Side-chain changes in a minibinder against nitrilotriacetate monooxygenase component B

The surface that the binder covers on bacterial nitrilotriacetate monooxygenase component B consists of a short, largely nonpolar helix, a neighbouring strand and loops rich in serine and glycine. The binder is a helical miniprotein of 64 residues. All structures and outcomes described here come from computation, and none has been measured experimentally.

The target sequence is: MQTPSPVASTRMREVLGHFATGIVVITAAGPAGPVGFTCQSFASLSLDPPLVSFSPARTSSTWPVIRAIGRFGINVLAEDQEPVSAAFARSGTDKFAGIAWRPSANGAPVLDGVCAWLDCTLWNEYDGGDHTIALGHVHDLAADPSRSPLLYHRGSYGIG

The starting binder sequence is: NSEEEEYYLKIARQFEEMAEEGGDLDDLILAAEFFKAMAKGVSSEIVELFEELIEELKEKKKKQ

Structure prediction before any mutation:
């Protein structure tokens, strides 16, 4: 049970959705197979050391697994990968079914067709209310400049 | 080691709390199965902990 907020969650989502973002899928390879989840809170952070940030929800059952593995991929989705975004956002399904991927040098799943990918280890993690702020230390990365990114804007894919 | 075991205990409690708060039981069972697999390199006691958690979650799913 939480205290009522003067700023309603629905208003937060409505207003903040005007800030368009990309979409990433955070992936890792565990002993029982690959795992991953869709995330829109990705941002660059530091060049030296090379760090990025993202903010997993505390209600995520997948993030604790990835955190325990400690090595993960960040897959920047392309504009035609809306179905991939949806697959990794859903509960209760095999998220990798029907999705082509290959391992990075560190074993993290790199999804086919992405605009860019990063190969990271966990640097640190901080309190962020109903989320945490996770920092990834970047060890390798690549981009495909022929691919345009999937955008999320006002609760929908693409710019309205 | 004992710090590693304490971490796994904390995760198990977190999953129990998430289940009580209405978390998706299929997702929690899957996550617990991954932790059970990782726990094989830690201790048999932690493996048993996650086995018991998985059974509890499956029983809770049956009652929904």
């Amino acid at each position: 049970m939480q205290t009522p907020s003067p700023v309603a969650s629905t208003r937060m989502r409505e207003v903040l959705g005007h800030f368009a973002t990309g979409i990433v899928v955070i992936t890792a390879a565990g002993p029982a197979g690959p795992v991953g989840f869709t995330c829109q809170s990705f941002a660059s952070l530091s060049l030296d050391p090379p760090l990025v940030s993202f903010s997993p929800a505390r209600t995520s059952s997948t993030w604790p697994v990835i955190r325990a593995i400690g090595r993960f991929g960040i897959n920047v989705l392309a504009e035609d990968q809306e179905p991939v975004s949806a697959a990794f956002a859903r509960s209760g399904t095999d998220k990798f079914a029907g999705i082509a991927w290959r391992p990075s040098a560190n074993g993290a799943p790199v999804l086919d067709g992405v605009c860019a990918w990063l190969d990271c280890t966990l640097w640190n993690e901080y309190d962020g209310g109903d989320h945490t702020i996770a920092l990834g230390h970047v060890h390798d990365l690549a981009a495909d400049p022929s691919r345009s990114p999937l955008l999320y804007h006002r609760g929908s894919y693409g710019i309205g | 080691n004992s710090e590693e075991e304490e971490y796994y205990l904390k995760i198990a409690r977190q999953f129990e709390e998430m289940a009580e708060e209405g978390g998706d039981l299929d997702d929690l069972i899957l996550a617990a199965e991954f932790f059970k697999a990782m726990a094989k390199g830690v201790s048999s006691e932690i493996v048993e902990l996650f086995e018991e958690l998985i059974e509890e979650l499956k029983e809770k799913k049956k009652k929904q």

Each round alters the working design, the best binder up to that point.

Round 1 combines F35V with E59A, and the pair is expected to hurt. Binder F35 lies against target P64, V65 and A68, while binder E59 has no lasting contact. The variant cannot be placed reliably, leaving the cause unclear, and both changes are dropped.

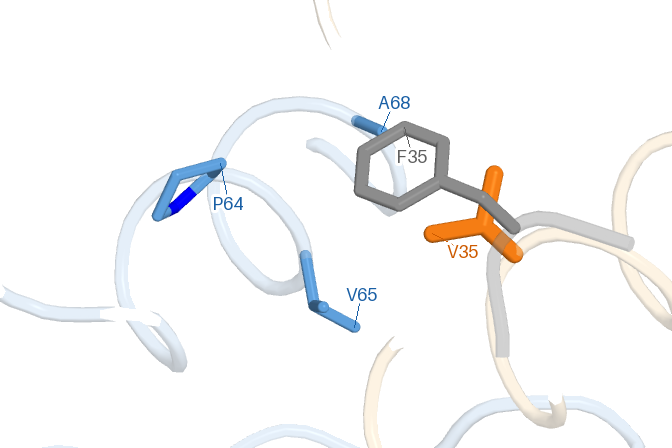
F35V beside target P64, V65 and A68, with the old side chain gray, the new one orange and target residues blue. Dashes in these pictures mark polar contacts in a single prediction; some don't hold up in repeat predictions, and the text doesn't count them.

Round 2 combines F35V with M38L and is predicted to stabilize the complex greatly. On the binder's second helix, V35 touches only target V65, while L38 keeps methionine's contacts with target P31 and A68 and adds I69. Compact, branched side chains may fit this nonpolar patch better, although neither change is tested alone. Both enter the working design.

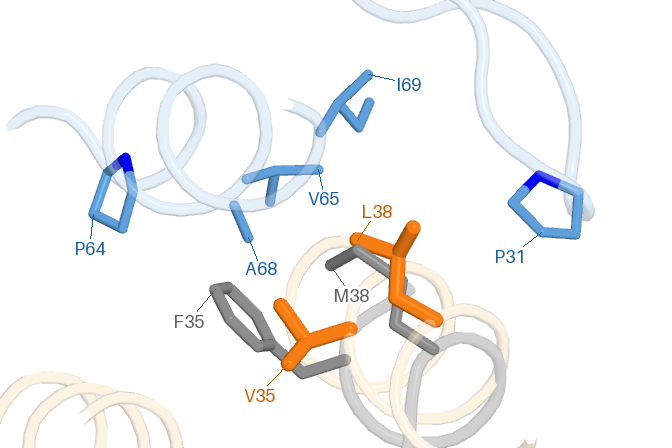
M38L and F35V with target P31, P64, V65, A68 and I69.

In round 3, L38F underperforms badly in silico. Leucine sits among target P31, A68 and I69, whereas the phenylalanine variant has no dependable placement. The rigid ring is perhaps too bulky for this site, and leucine stays.

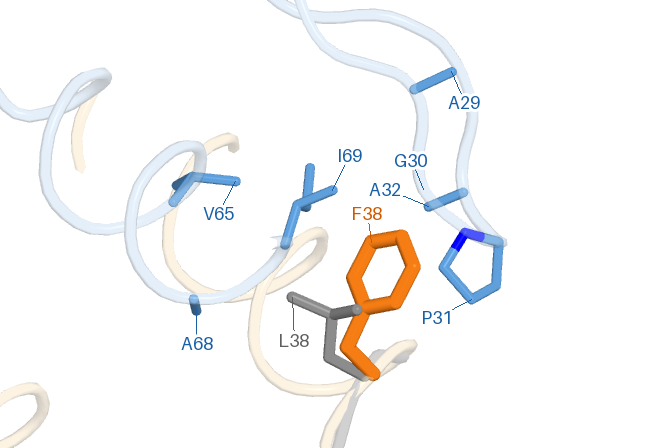
L38F overlaid on the earlier pose, near target P31, A68 and I69.

Round 4 introduces D24T and D26L, with essentially no predicted effect. The aspartates, in a loop and early in the second helix, only graze target S91 and G92, and their replacements make no lasting contact. These glancing interactions seem dispensable, and neither change is kept.

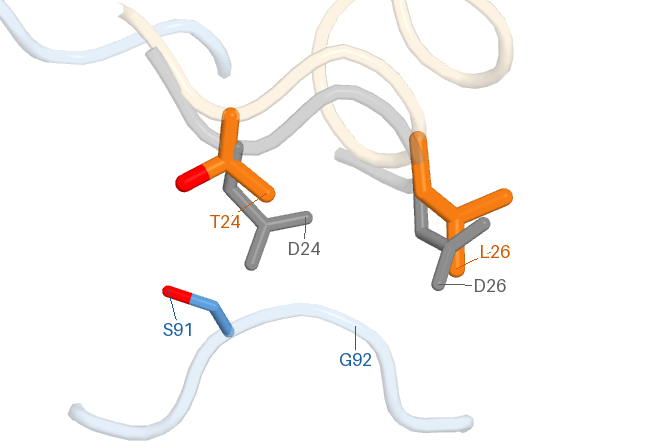
D24T and D26L near target S91 and G92.

Round 5, D27E with V35F, is expected to hurt considerably. Binder D27 hydrogen-bonds to target S91 and the G92 backbone; the longer glutamate bonds to target S61 instead. The restored ring reaches target P64 and A68, but binder F15 loses the former and binder Y7 and L38 lose the latter. Either rerouted bonding or crowding could be responsible, and the pair is discarded.

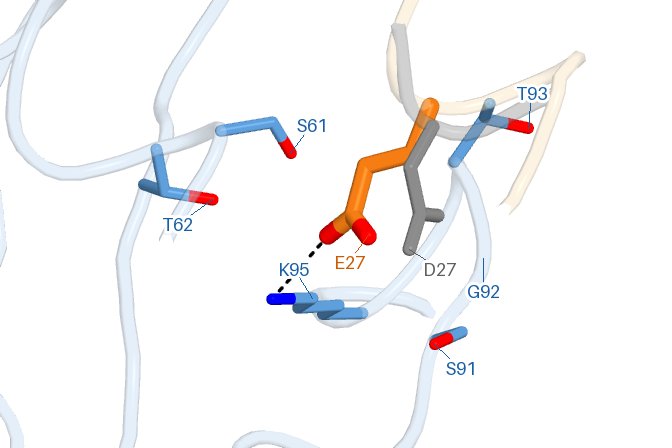
D27E among target S61, S91, G92 and T93.

In round 6, Y7K outperforms the working design by a wide margin in silico. The tyrosine, on the first helix, touches target A68 and hydrogen-bonds to target R67, while lysine has no steady partner. The benefit may be indirect, since binder I11 now meets target A68 and binder Q14 takes over the bond to R67. Y7K is carried forward.

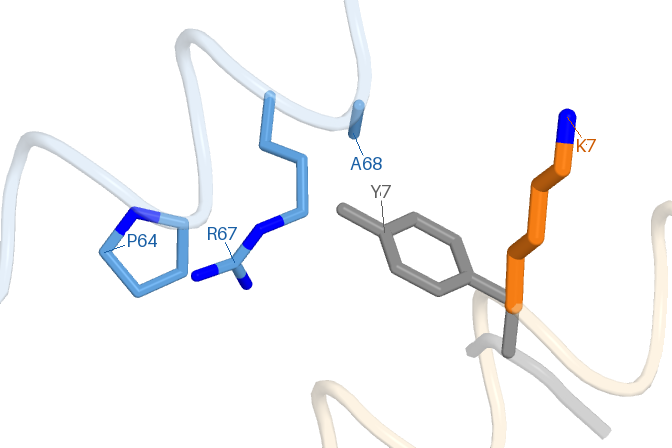
Y7K with target P64, R67 and A68.

Round 7 pairs Q14E with F50Y and is expected to help. On the first helix, Q14 touches target P64 and hydrogen-bonds to target R67; E14 forms a salt bridge with that arginine. Binder position 50, on the third helix, has no stable contact in either form, so charge pairing is the likelier, though unproven, explanation. Both changes are adopted.

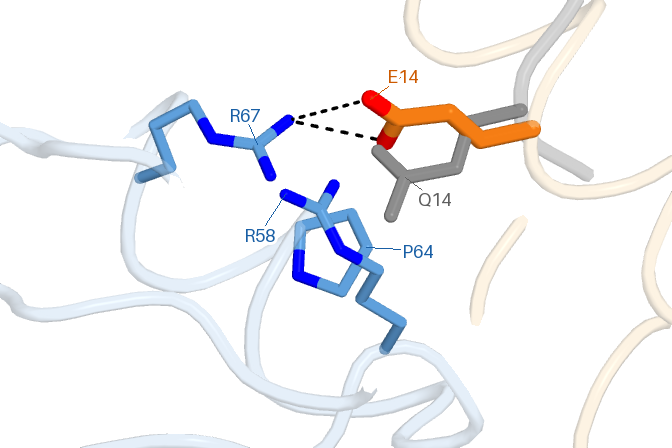
Q14E with target R58, P64 and R67.

Round 8, I11E with L38M, is predicted to destabilize the complex severely. Binder I11 covers target P64 and A68, binder L38 adjoins it at A68, and the variant cannot be positioned with confidence. A charge on this nonpolar surface is plausibly costly, but methionine may contribute too. Neither is retained.

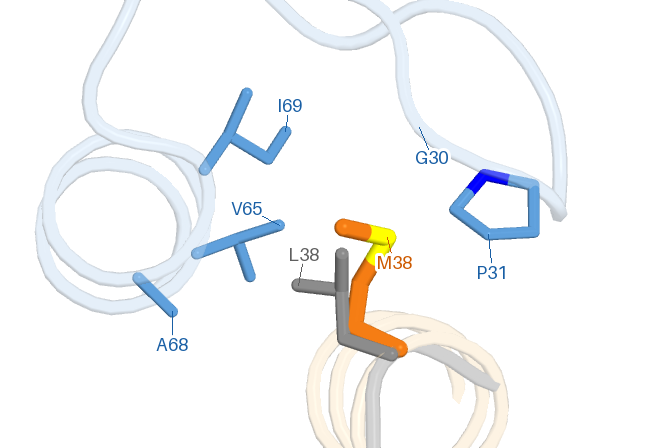
L38M overlaid on the earlier pose, near target P31, A68 and I69.

Round 9 brings I11T and V35F, which together underperform markedly in silico. Threonine only brushes target P64 and gives up isoleucine's contact with A68. Binder F35 spreads over target P64, V65 and A68, while binder L38 loses target A68 and I69. As in round 5, the ring may displace its neighbours, though its share is not isolated. The working design stands.

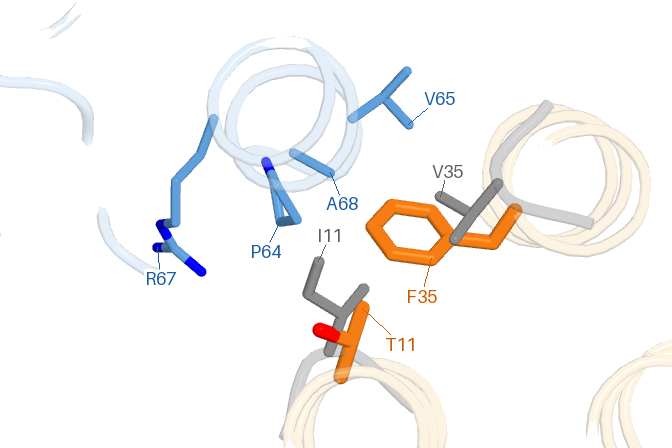
V35F and I11T with target P64, V65, R67 and A68.

In round 10, L53F is predicted to be neutral. Neither side chain at this third-helix position engages the target, and leucine remains.

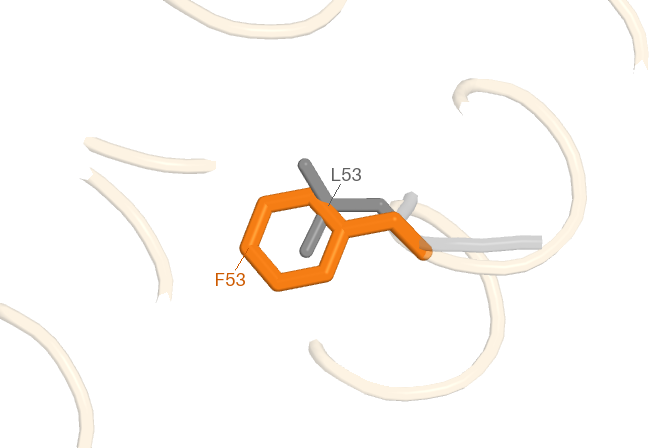
L53F, with no target residue close enough to be drawn.

In round 11, E21N is expected to hurt greatly. Binder E21, on the first helix, has no persistent target contact, yet the variant lacks a credible placement. The contacts do not explain this result, and the change is dropped.

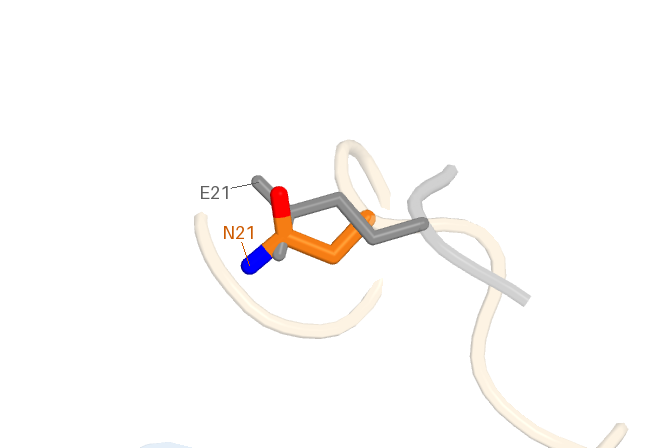
E21N overlaid on the earlier pose, with no target residue close enough to be drawn.

Round 12 tests A31S, which performs about level with the working design in silico. Alanine, on the second helix, rests against target S61; serine does too and adds a hydrogen bond to its backbone. The bond may merely repay the cost of taking a hydroxyl out of water. Alanine stays.

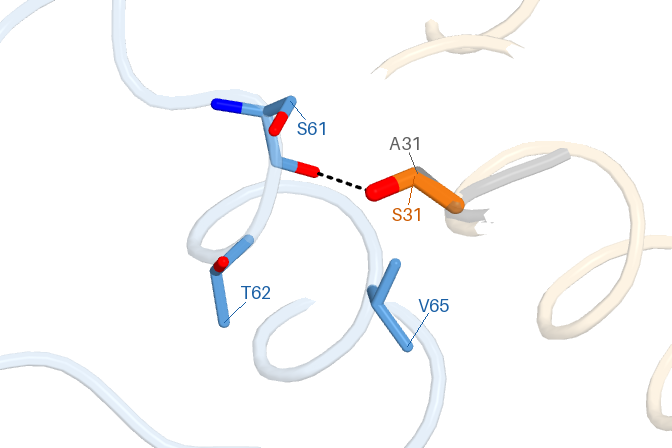
A31S with target S61, T62 and V65.

In round 13, F15A is predicted to destabilize the complex strongly. The first-helix phenylalanine lies against target P64, which alanine does not reach, and binder F34 also loses target G33. Aromatic rings stack well on proline, which probably accounts for the loss. F15 is retained.

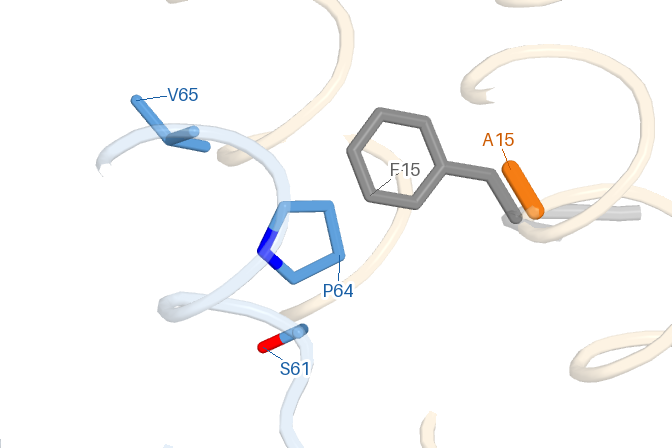
F15A with target S61, P64 and V65.

In round 14, F34E underperforms heavily in silico. From the second helix, the ring spans target A32, G33, V35 and V65, and with glutamate no reliable arrangement emerges. A carboxylate appears ill suited to this nonpolar surface, so the change is rejected.

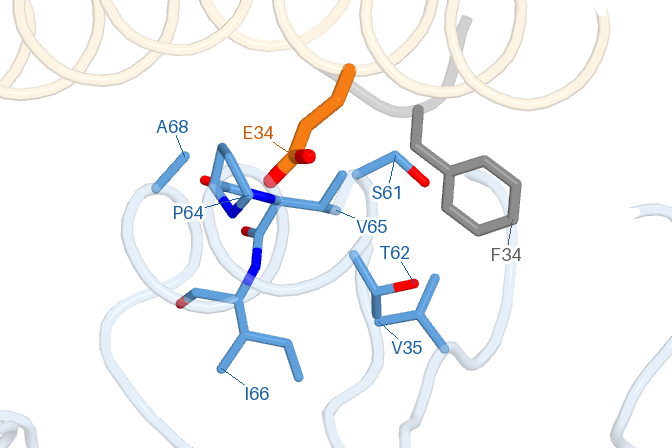
F34E overlaid on the earlier pose, near target V35, P64 and V65.

Round 15 tries F34Q, which is expected to hurt severely. The ring over target V35 and V65 is again removed, and the binder's position is again uncertain. Because glutamine is neutral, losing the large hydrophobic group explains both results better than charge alone. F34 remains.

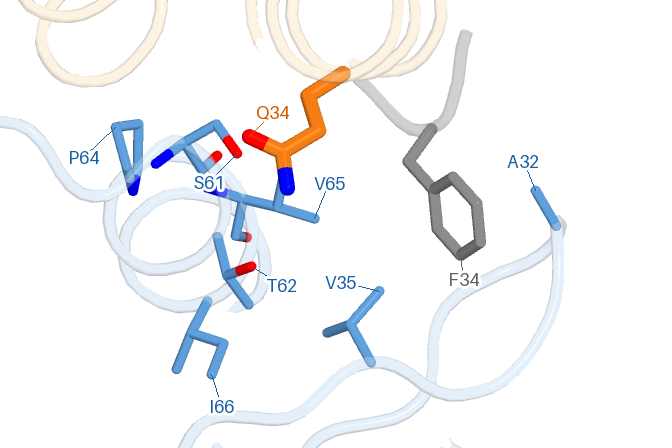
F34Q overlaid on the earlier pose, near target A32, V35 and V65.

Round 16 combines D24L with A31V and is predicted to destabilize the complex greatly. Binder D24 skims target S91 and binder A31 sits against target S61, but the variant yields no trustworthy placement. Since serine is tolerated at position 31, branched valine may be too large, although D24L could also be responsible. Both changes are discarded.

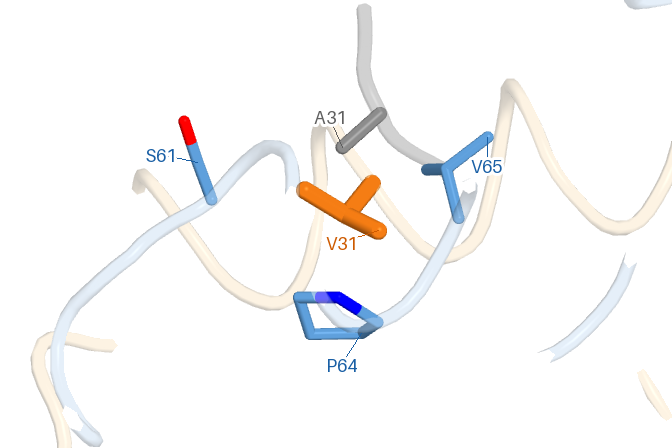
A31V with target S61, P64 and V65.

The best design overall is the one from round 7, which carries Y7K, Q14E, F35V, M38L and F50Y. It far outperforms the starting binder in silico, and its interface is predicted with confidence.

Its sequence is: NSEEEEKYLKIAREFEEMAEEGGDLDDLILAAEFVKALAKGVSSEIVELYEELIEELKEKKKKQ

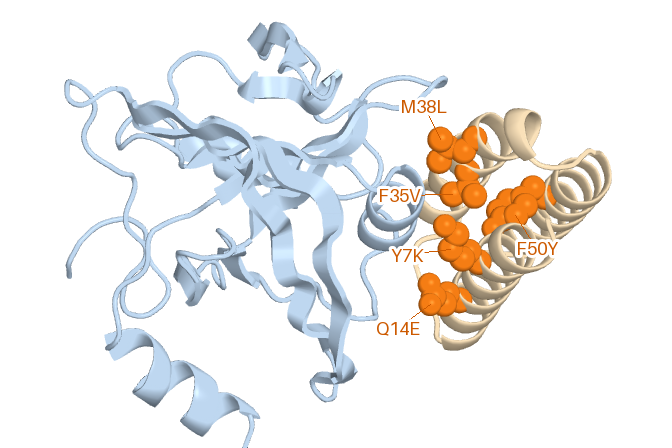
The final complex, with the target pale blue, the binder pale orange and side chains that differ from the start as orange spheres.

The predictions favor a binder whose first two helices cover the target's nonpolar patch with closely fitted side chains. Aromatic F15 meets target P64, and aromatic F34 spans target A32, G33, V35 and V65. Branched aliphatic residues fill in around them, with binder I11 on target P64 and A68, binder V35 on target V65, and binder L38 on target P31, A68 and I69. On the polar side, E14 pairs with target R67, D27 bonds to the target G92 backbone, M18 lies along target T59 and S60, and alanine or serine at position 31 fits against target S61.

The predictions disfavor tyrosine at binder position 7, phenylalanine at 38, removal of the rings at 15 and 34 and, for unclear reasons, asparagine at 21. On the weaker evidence of paired changes, they also argue against polar residues at 11, glutamate at 27, valine at 31 and a return to phenylalanine at 35.